Side-chain swaps in a nanobody directed at the flagellar protein FliT

The target is FliT from Oxalobacteraceae: MITINQSPASPEQFTSASKPEMLIAAVLHLMSHYSSRSAFSKDRHACVKLAAVIERHLSILSELNELGPILRETCAQLSEQWQLVIEHTLQEQRKERLAKRWRQFTQFT

The binder is a nanobody (VHH) with this starting sequence: QVQLVETGGGLVQPGGSLRLSCTASGFIDDIYLTTWYRQAPGKQRELVAVILSEFGYTNYTDSVRGRFTISRDNTKNMVYLQMNSLKPEDTAVYYCNVNLTDSWGQGTQVTVSS

Folding the sequences together gives this model.
């Protein structure tokens, strides 16, 4: 029996019974929302969370047999690009936290 | 990790209505996408409806379009599936999912029978 509890990396869980274009449309809307948020907001934590959702959706879509090979490969490439966005933003947050702690220390001395 | 609870299922006659609810709990700070799936006996789980919480985008599989309405209450972090004009082929266990995680609830049974 196929269960829905399986990892998103199990594409047979979503085959034949899914309409992948509905999920592709949802991901396109999420990417547009990310672009608007990053252009008008300085909340890097919310942007990282949204980027992680986008990356996960792209990763799932890249494994769907119902997508043709062009769309599967496109989703895989976009997933990799969004992983880099997430990694870079997390590295910048770590650098900023260290710099803030250093400034607080030096202000008291 | 998210925990999902689906409620609102039941036994109804053809042409009847039900409203399903999806409650998500756990360490979910932001929910951007909620989906409803259903699984009929002997079939694979299928996508029924999708909603984005901030852009007002909704969409439906063809078999339910015009009969089902997905909606969200942002103040309660709840998503609903209003099911009208129910048919026997809508009989299934209905599941919600948030942000396409691999976390699933127990689902809620909908049975449409005379």
């Amino acid at each position: 029996m196929i269960t829905i509890n399986q990892s998103p990396a199990s594409p047979e869980q979503f085959t034949s019974a899914s309409k992948p274009e509905m999920l592709i449309a949802a991901v396109l809307h999420l990417m547009s929302h990310y672009s608007s948020r990053s252009a008008f907001s300085k909340d890097r934590h919310a942007c990282v969370k949204l980027a992680a959702v986008i990356e996960r959706h792209l990763s799932i879509l890249s494994e769907l047999n119902e997508l043709g090979p062009i769309l599967r490969e496109t989703c895989a490439q976009l997933s990799e690009q969004w992983q880099l966005v997430i990694e870079h933003t997390l590295q910048e947050q770590r650098k900023e936290r260290l710099a803030k702690r250093w400034r607080q220390f030096t202000q008291f001395t | 990790q998210v925990q999902l609870v689906e409620t609102g299922g039941g036994l109804v006659q053809p042409g009847g209505s039900l409203r399903l609810s999806c409650t998500a709990s756990g360490f979910i700070d932001d929910i951007y996408l909620t989906t409803w799936y259903r699984q009929a006996p002997g079939k694979q789980r299928e996508l029924v409806a999708v909603i984005l919480s901030e852009f007002g985008y909704t969409n439906y599989t063809d078999s339910v379009r015009g009969r089902f309405t997905i909606s969200r209450d942002n103040t309660k972090n709840m998503v609903y599936l209003q099911m009208n004009s129910l048919k026997p082929e809508d009989t299934a266990v209905y599941y919600c999912n948030v942000n396409l995680t691999d976390s699933w609830g127990q689902g809620t049974q909908v049975t449409v029978s005379s």

The site is largely helical. FliT presents nonpolar side chains at Met22, Leu23, Leu30, Leu50, Val53 and Ile60, along with His29, His33, His57 and the positively charged Arg37, Lys49 and Arg56. Numbering is sequential along each chain, with no antibody scheme applied. All structures and binding outcomes here are computed, not measured. Every swap is in the binder, and each variant is compared with the reference, the best design up to that point.

The first variant has valine in place of Tyr57, a CDR2 residue that lies against FliT Ala25, Ala26 and His29 and hydrogen-bonds to the Met22 backbone. Once valine is introduced, the predicted interaction weakens. No reliable binding arrangement emerges, probably because valine lacks the ring's reach and broad face.

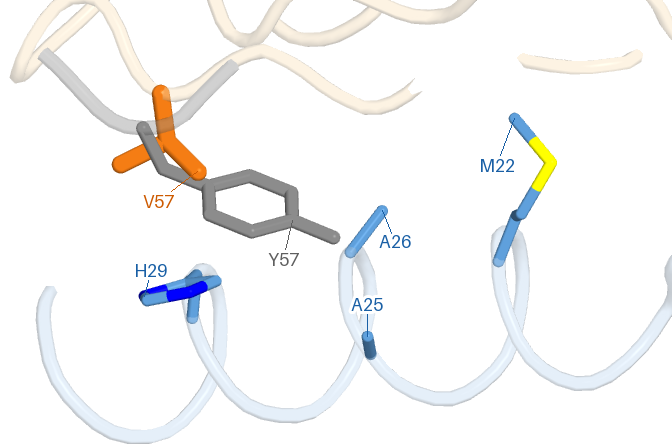
Valine in place of Tyr57 near FliT Met22, Ala26 and His29, with the old side chain gray, the new one orange and target residues blue. Only one of the repeated predictions is pictured each time, with dashes for its possible hydrogen bonds; only those that persist from model to model count as bonds in the text.

Proline in place of Leu33 comes with serine in place of Thr34, both in CDR1. The leucine touches FliT His57, while the threonine has no consistent partner. The prediction for the pair is worse binding. The binder cannot be placed with confidence; proline may distort the loop, but its effect is not isolated.

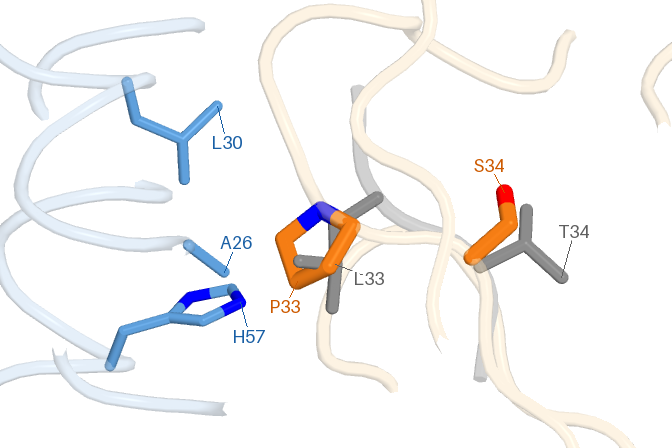
Pro33 and Ser34 overlaid on the reference pose, near FliT Ala26, Leu30 and His57.

Glycine in place of Asp102 removes a CDR3 salt bridge to FliT Arg56. Against the reference, modelled binding is stronger, and this variant becomes the new reference. Gly102 only grazes FliT Ala9 and Gln13, but the binder shifts: its Leu47 backbone hydrogen-bonds to FliT Ser16 and Ser18, and its Leu100 meets FliT Phe14. A small, flexible residue may permit this new seating.

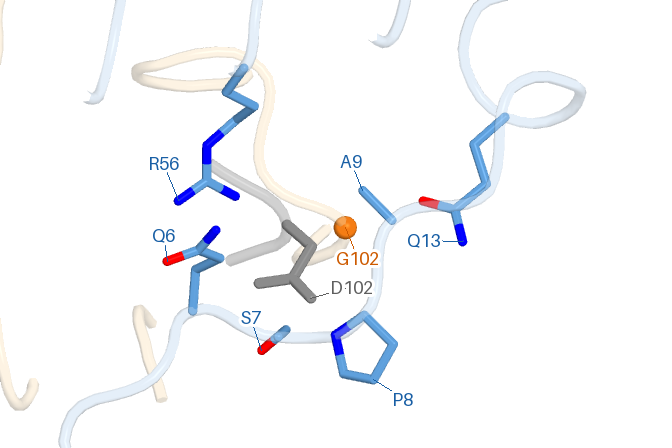
Glycine in place of Asp102, with FliT Ala9, Gln13 and Arg56.

Tyrosine in place of Leu52 alters a CDR2 contact with FliT His29, Leu30 and His33. With tyrosine present, the computed interaction weakens. The ring meets FliT Ala26 and His29, and nearby contacts rearrange, with FliT His33 losing binder Phe55 and gaining a hydrogen bond from binder Glu54. The compact leucine appears to fit this helix face better.

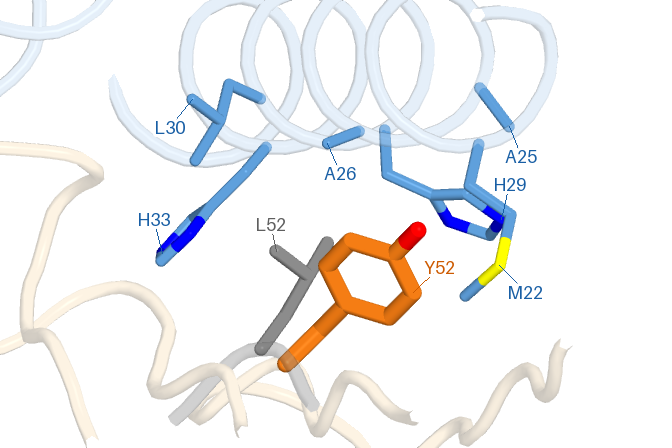
Tyrosine in place of Leu52, with FliT Ala26, His29, Leu30 and His33.

The next variant has glutamate in place of Asp30, which brushes FliT Lys49 from CDR1, and arginine in place of Asn99, which rests on FliT Val53 from CDR3. The computed verdict is worse. Glu30 finds no steady partner, Arg99 approaches FliT Arg56, and the shifted binder loses its Leu47 hydrogen bonds. Repulsion between the arginines is plausible, although either swap could contribute.

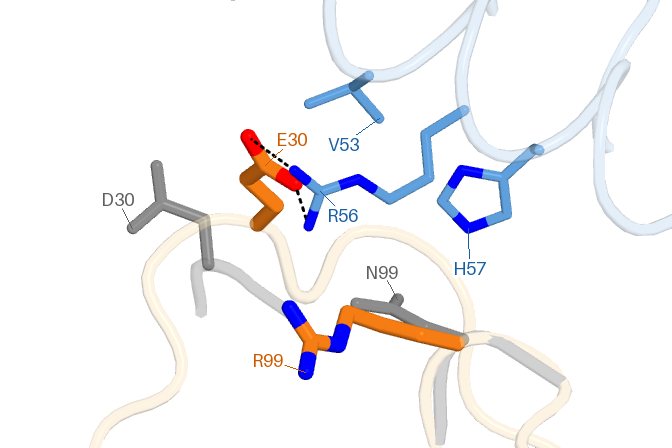
The Arg99 and Glu30 variant near FliT Val53, Arg56 and His57, with the old binder overlaid on the new pose.

Serine in place of Tyr32 removes a CDR1 ring that lies across FliT Lys49, Leu50 and Val53. Relative to the reference, expected binding is weaker. Serine makes no lasting contact, the binder moves, and its Leu47 hydrogen bonds disappear. So small a side chain presumably leaves this mostly nonpolar patch poorly covered.

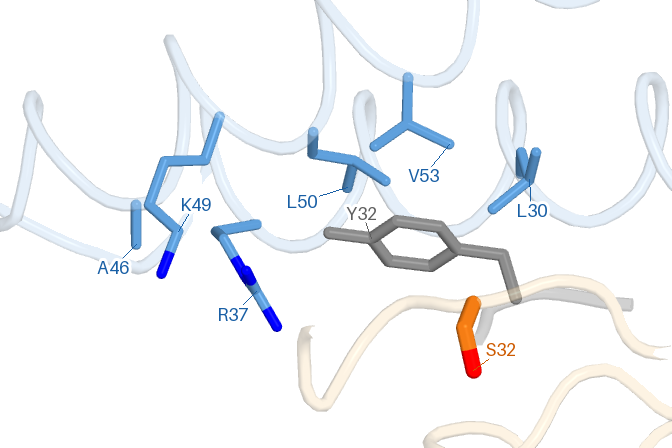
Serine in place of Tyr32, with FliT Lys49, Leu50 and Val53.

Phenylalanine in place of Leu33 is paired with asparagine in place of Tyr57. The leucine touches FliT His57, and the tyrosine FliT Ala26 and His29. Once both are introduced, the predicted interaction weakens sharply. No dependable pose remains. Loss of the tyrosine ring would agree with the valine result, but the phenylalanine may share responsibility.

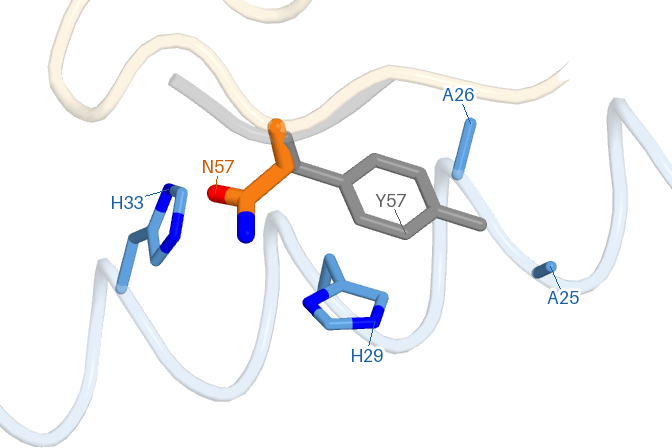
Asparagine in place of Tyr57, overlaid on the reference pose near FliT Ala26 and His29.

Leucine in place of Tyr57 removes the same ring, this time alongside glutamate in place of Leu100, a CDR3 residue nestled among FliT Phe14, His57 and Ile60. The prediction is far worse binding. The binder's position is again uncertain. Burying a charge in nonpolar surroundings is likely costly, though that cannot be separated from losing the ring.

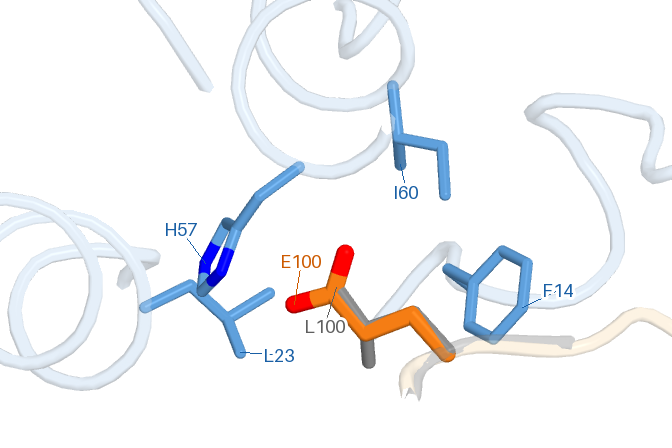
Glutamate in place of Leu100, overlaid on the reference pose near FliT Phe14, His57 and Ile60.

Leucine in place of Tyr32 changes the contact with FliT Lys49, Leu50 and Val53. Compared with the reference, modelled binding is weaker. Leucine keeps the latter two partners but misses the lysine, suggesting that nonpolar character alone is insufficient.

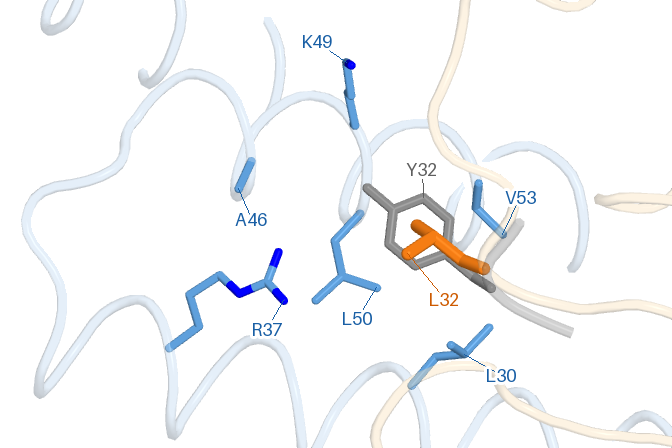
Leucine in place of Tyr32, with FliT Lys49, Leu50 and Val53.

Proline in place of Tyr32 puts a backbone-constraining residue over the same patch. With this swap, the computed interaction weakens. As with serine, steady contact is lost, the binder shifts and its Leu47 hydrogen bonds break, probably because proline is also too short.

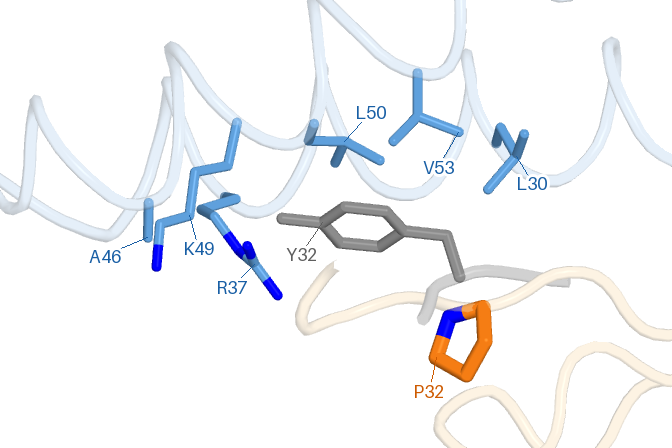
Proline in place of Tyr32, with FliT Lys49, Leu50 and Val53.

Methionine in place of Tyr32 offers that patch a long, flexible chain. The expected result is worse binding. Methionine reaches the same FliT residues, yet binder Leu47, Asn99 and Trp104 lose contacts with FliT Ser16, Val53 and Gln13, respectively. The rigid tyrosine ring may help position the rest of the binder.

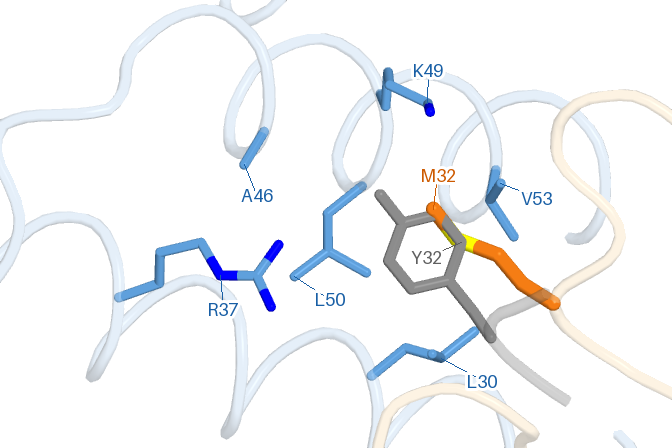
Methionine in place of Tyr32, with FliT Lys49, Leu50 and Val53.

Tyrosine in place of Asp30 exchanges an acid that only skims FliT Lys49 for a neutral ring. Against the reference, predicted binding is far weaker. No credible pose is found. The faint original contact does not explain so large a loss, although charge or loop shape may matter.

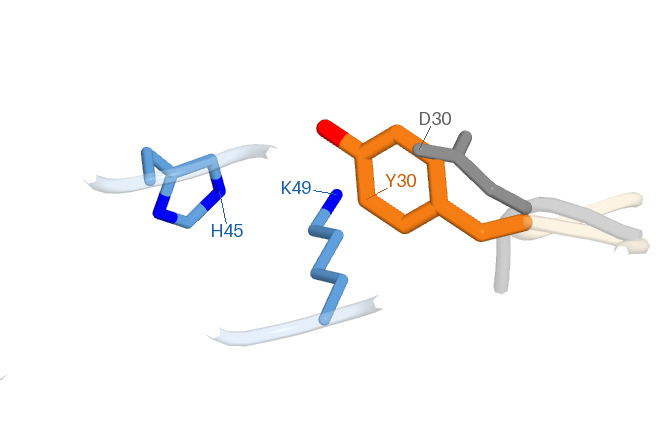
Tyrosine in place of Asp30, overlaid on the reference pose near FliT His45 and Lys49.

Tryptophan in place of Phe55 enlarges a CDR2 ring that sits on FliT His33. Once it is introduced, the modelled interaction strengthens, and the variant becomes the reference. Tryptophan keeps that contact and adds a hydrogen bond to the histidine, which may outweigh binder Leu33 drawing away from FliT His57.

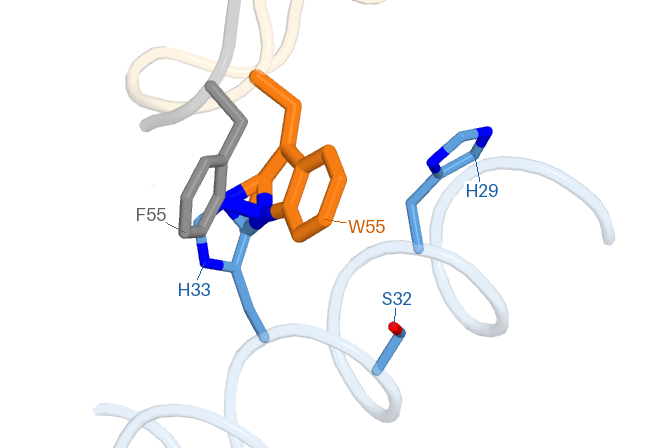
Tryptophan in place of Phe55, with FliT His29, Ser32 and His33.

Phenylalanine in place of Leu33 is next combined with threonine in place of Glu54. The leucine now just brushes FliT Ala26 and His57, while the CDR2 glutamate forms a salt bridge with FliT Arg37. The computed verdict is worse. Phe33 presses against FliT Leu30 and His57, and Thr54 merely grazes FliT His33. The lost bridge may be the cause, or the ring may fit poorly.

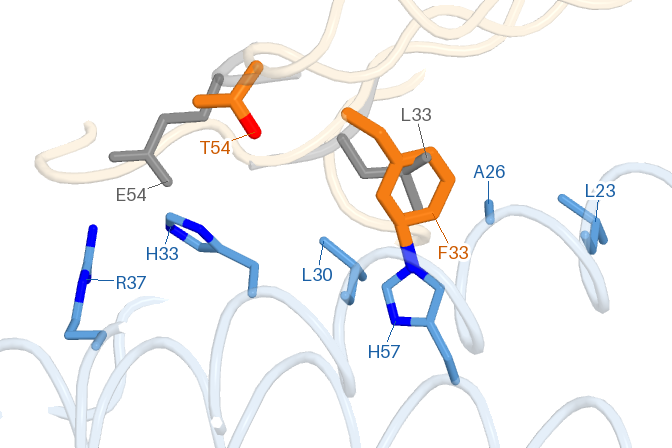
Phe33 and Thr54 in place of leucine and glutamate, with FliT Leu30, His33, Arg37 and His57.

Isoleucine in place of the lightly engaged Leu33 comes with glycine in place of Trp55, the partner of FliT His33. Relative to the reference, predicted binding is stronger, and both swaps are carried forward. Ile33 lightly touches FliT Ala26, Val53 and His57, and Gly55 scarcely reaches FliT His33. Elsewhere, binder Asp29 gains a salt bridge to FliT Lys49, and binder Tyr57 a hydrogen bond to the FliT Met22 backbone. The loops may settle more favorably, but neither swap can be credited alone.

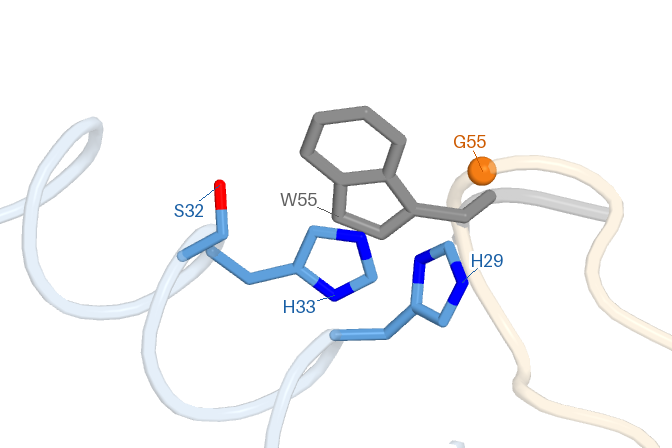
Glycine in place of Trp55, with FliT His29, Ser32 and His33.

Tryptophan in place of Phe27 alters a CDR1 residue with no stable target contact. After this swap, the predicted interaction persists essentially unaltered, and the reference keeps phenylalanine. Tryptophan finds no partner either, which likely explains the result.

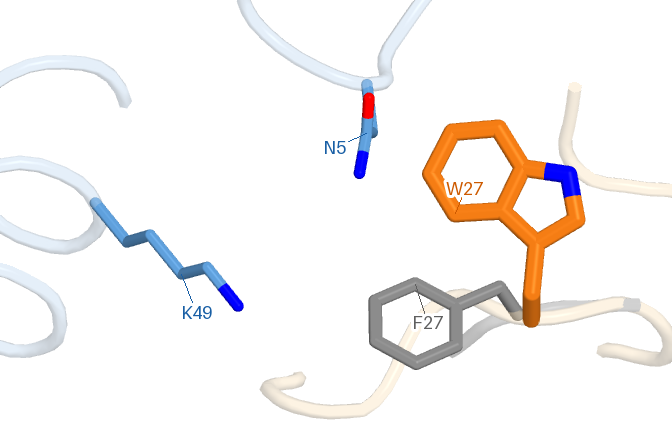
Tryptophan in place of Phe27, with FliT Asn5 and Lys49.

Tryptophan in place of Asn59 enlarges a CDR2 residue that touches FliT Met22. The prediction is far worse binding. The ring still meets the methionine, but the binder shifts, and its Asp29, Gln44 and Arg45 lose contacts with FliT Lys49, Ser16 and Ala17, respectively. The added bulk probably levers the binder out of position.

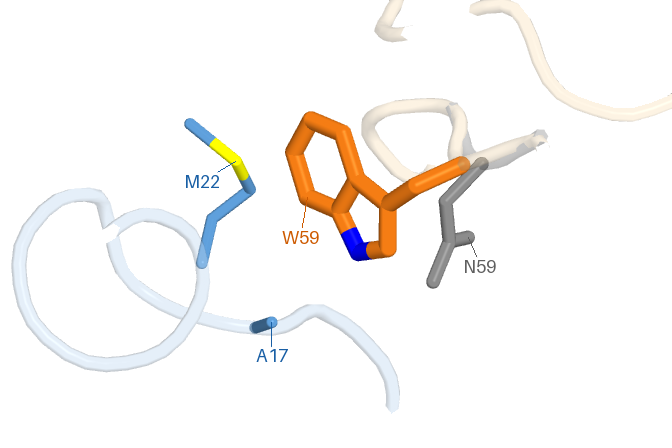
Tryptophan in place of Asn59 near FliT Ala17 and Met22, with the old binder overlaid on the new pose.

The best design overall carries Ile33, Gly55 and Gly102. It is predicted to bind far better than the starting design, with moderate confidence in the modelled interface. Its sequence is: QVQLVETGGGLVQPGGSLRLSCTASGFIDDIYITTWYRQAPGKQRELVAVILSEGGYTNYTDSVRGRFTISRDNTKNMVYLQMNSLKPEDTAVYYCNVNLTGSWGQGTQVTVSS

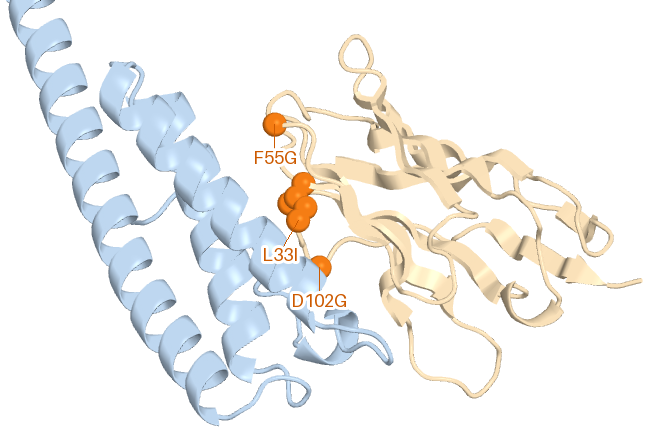
The final complex, with FliT pale blue, the binder pale orange and side chains that differ from the start as orange spheres.

The predictions favor a binder with tyrosine at position 32, over FliT Lys49, Leu50 and Val53, and at position 57, against FliT Ala25, Ala26 and His29. Binder leucines at 47, 52 and 100 cover nonpolar surface, while acids at 29, 30 and 54 pair with FliT Lys49 and Arg37. The framework takes part too, hydrogen-bonding through its backbone to the FliT loop from Ser16 to Ser18 and setting Tyr37 and Trp104 against FliT Phe14. Glycine is favored at binder position 102, and at 55 when accompanied by Ile33. The predictions disfavor replacing Tyr32 or Tyr57, or placing large rings at 30, 52 or 59. On the less certain evidence of paired swaps, they also argue against proline or phenylalanine at 33, losing the acid at 54, a positive charge at 99 and a negative charge at 100.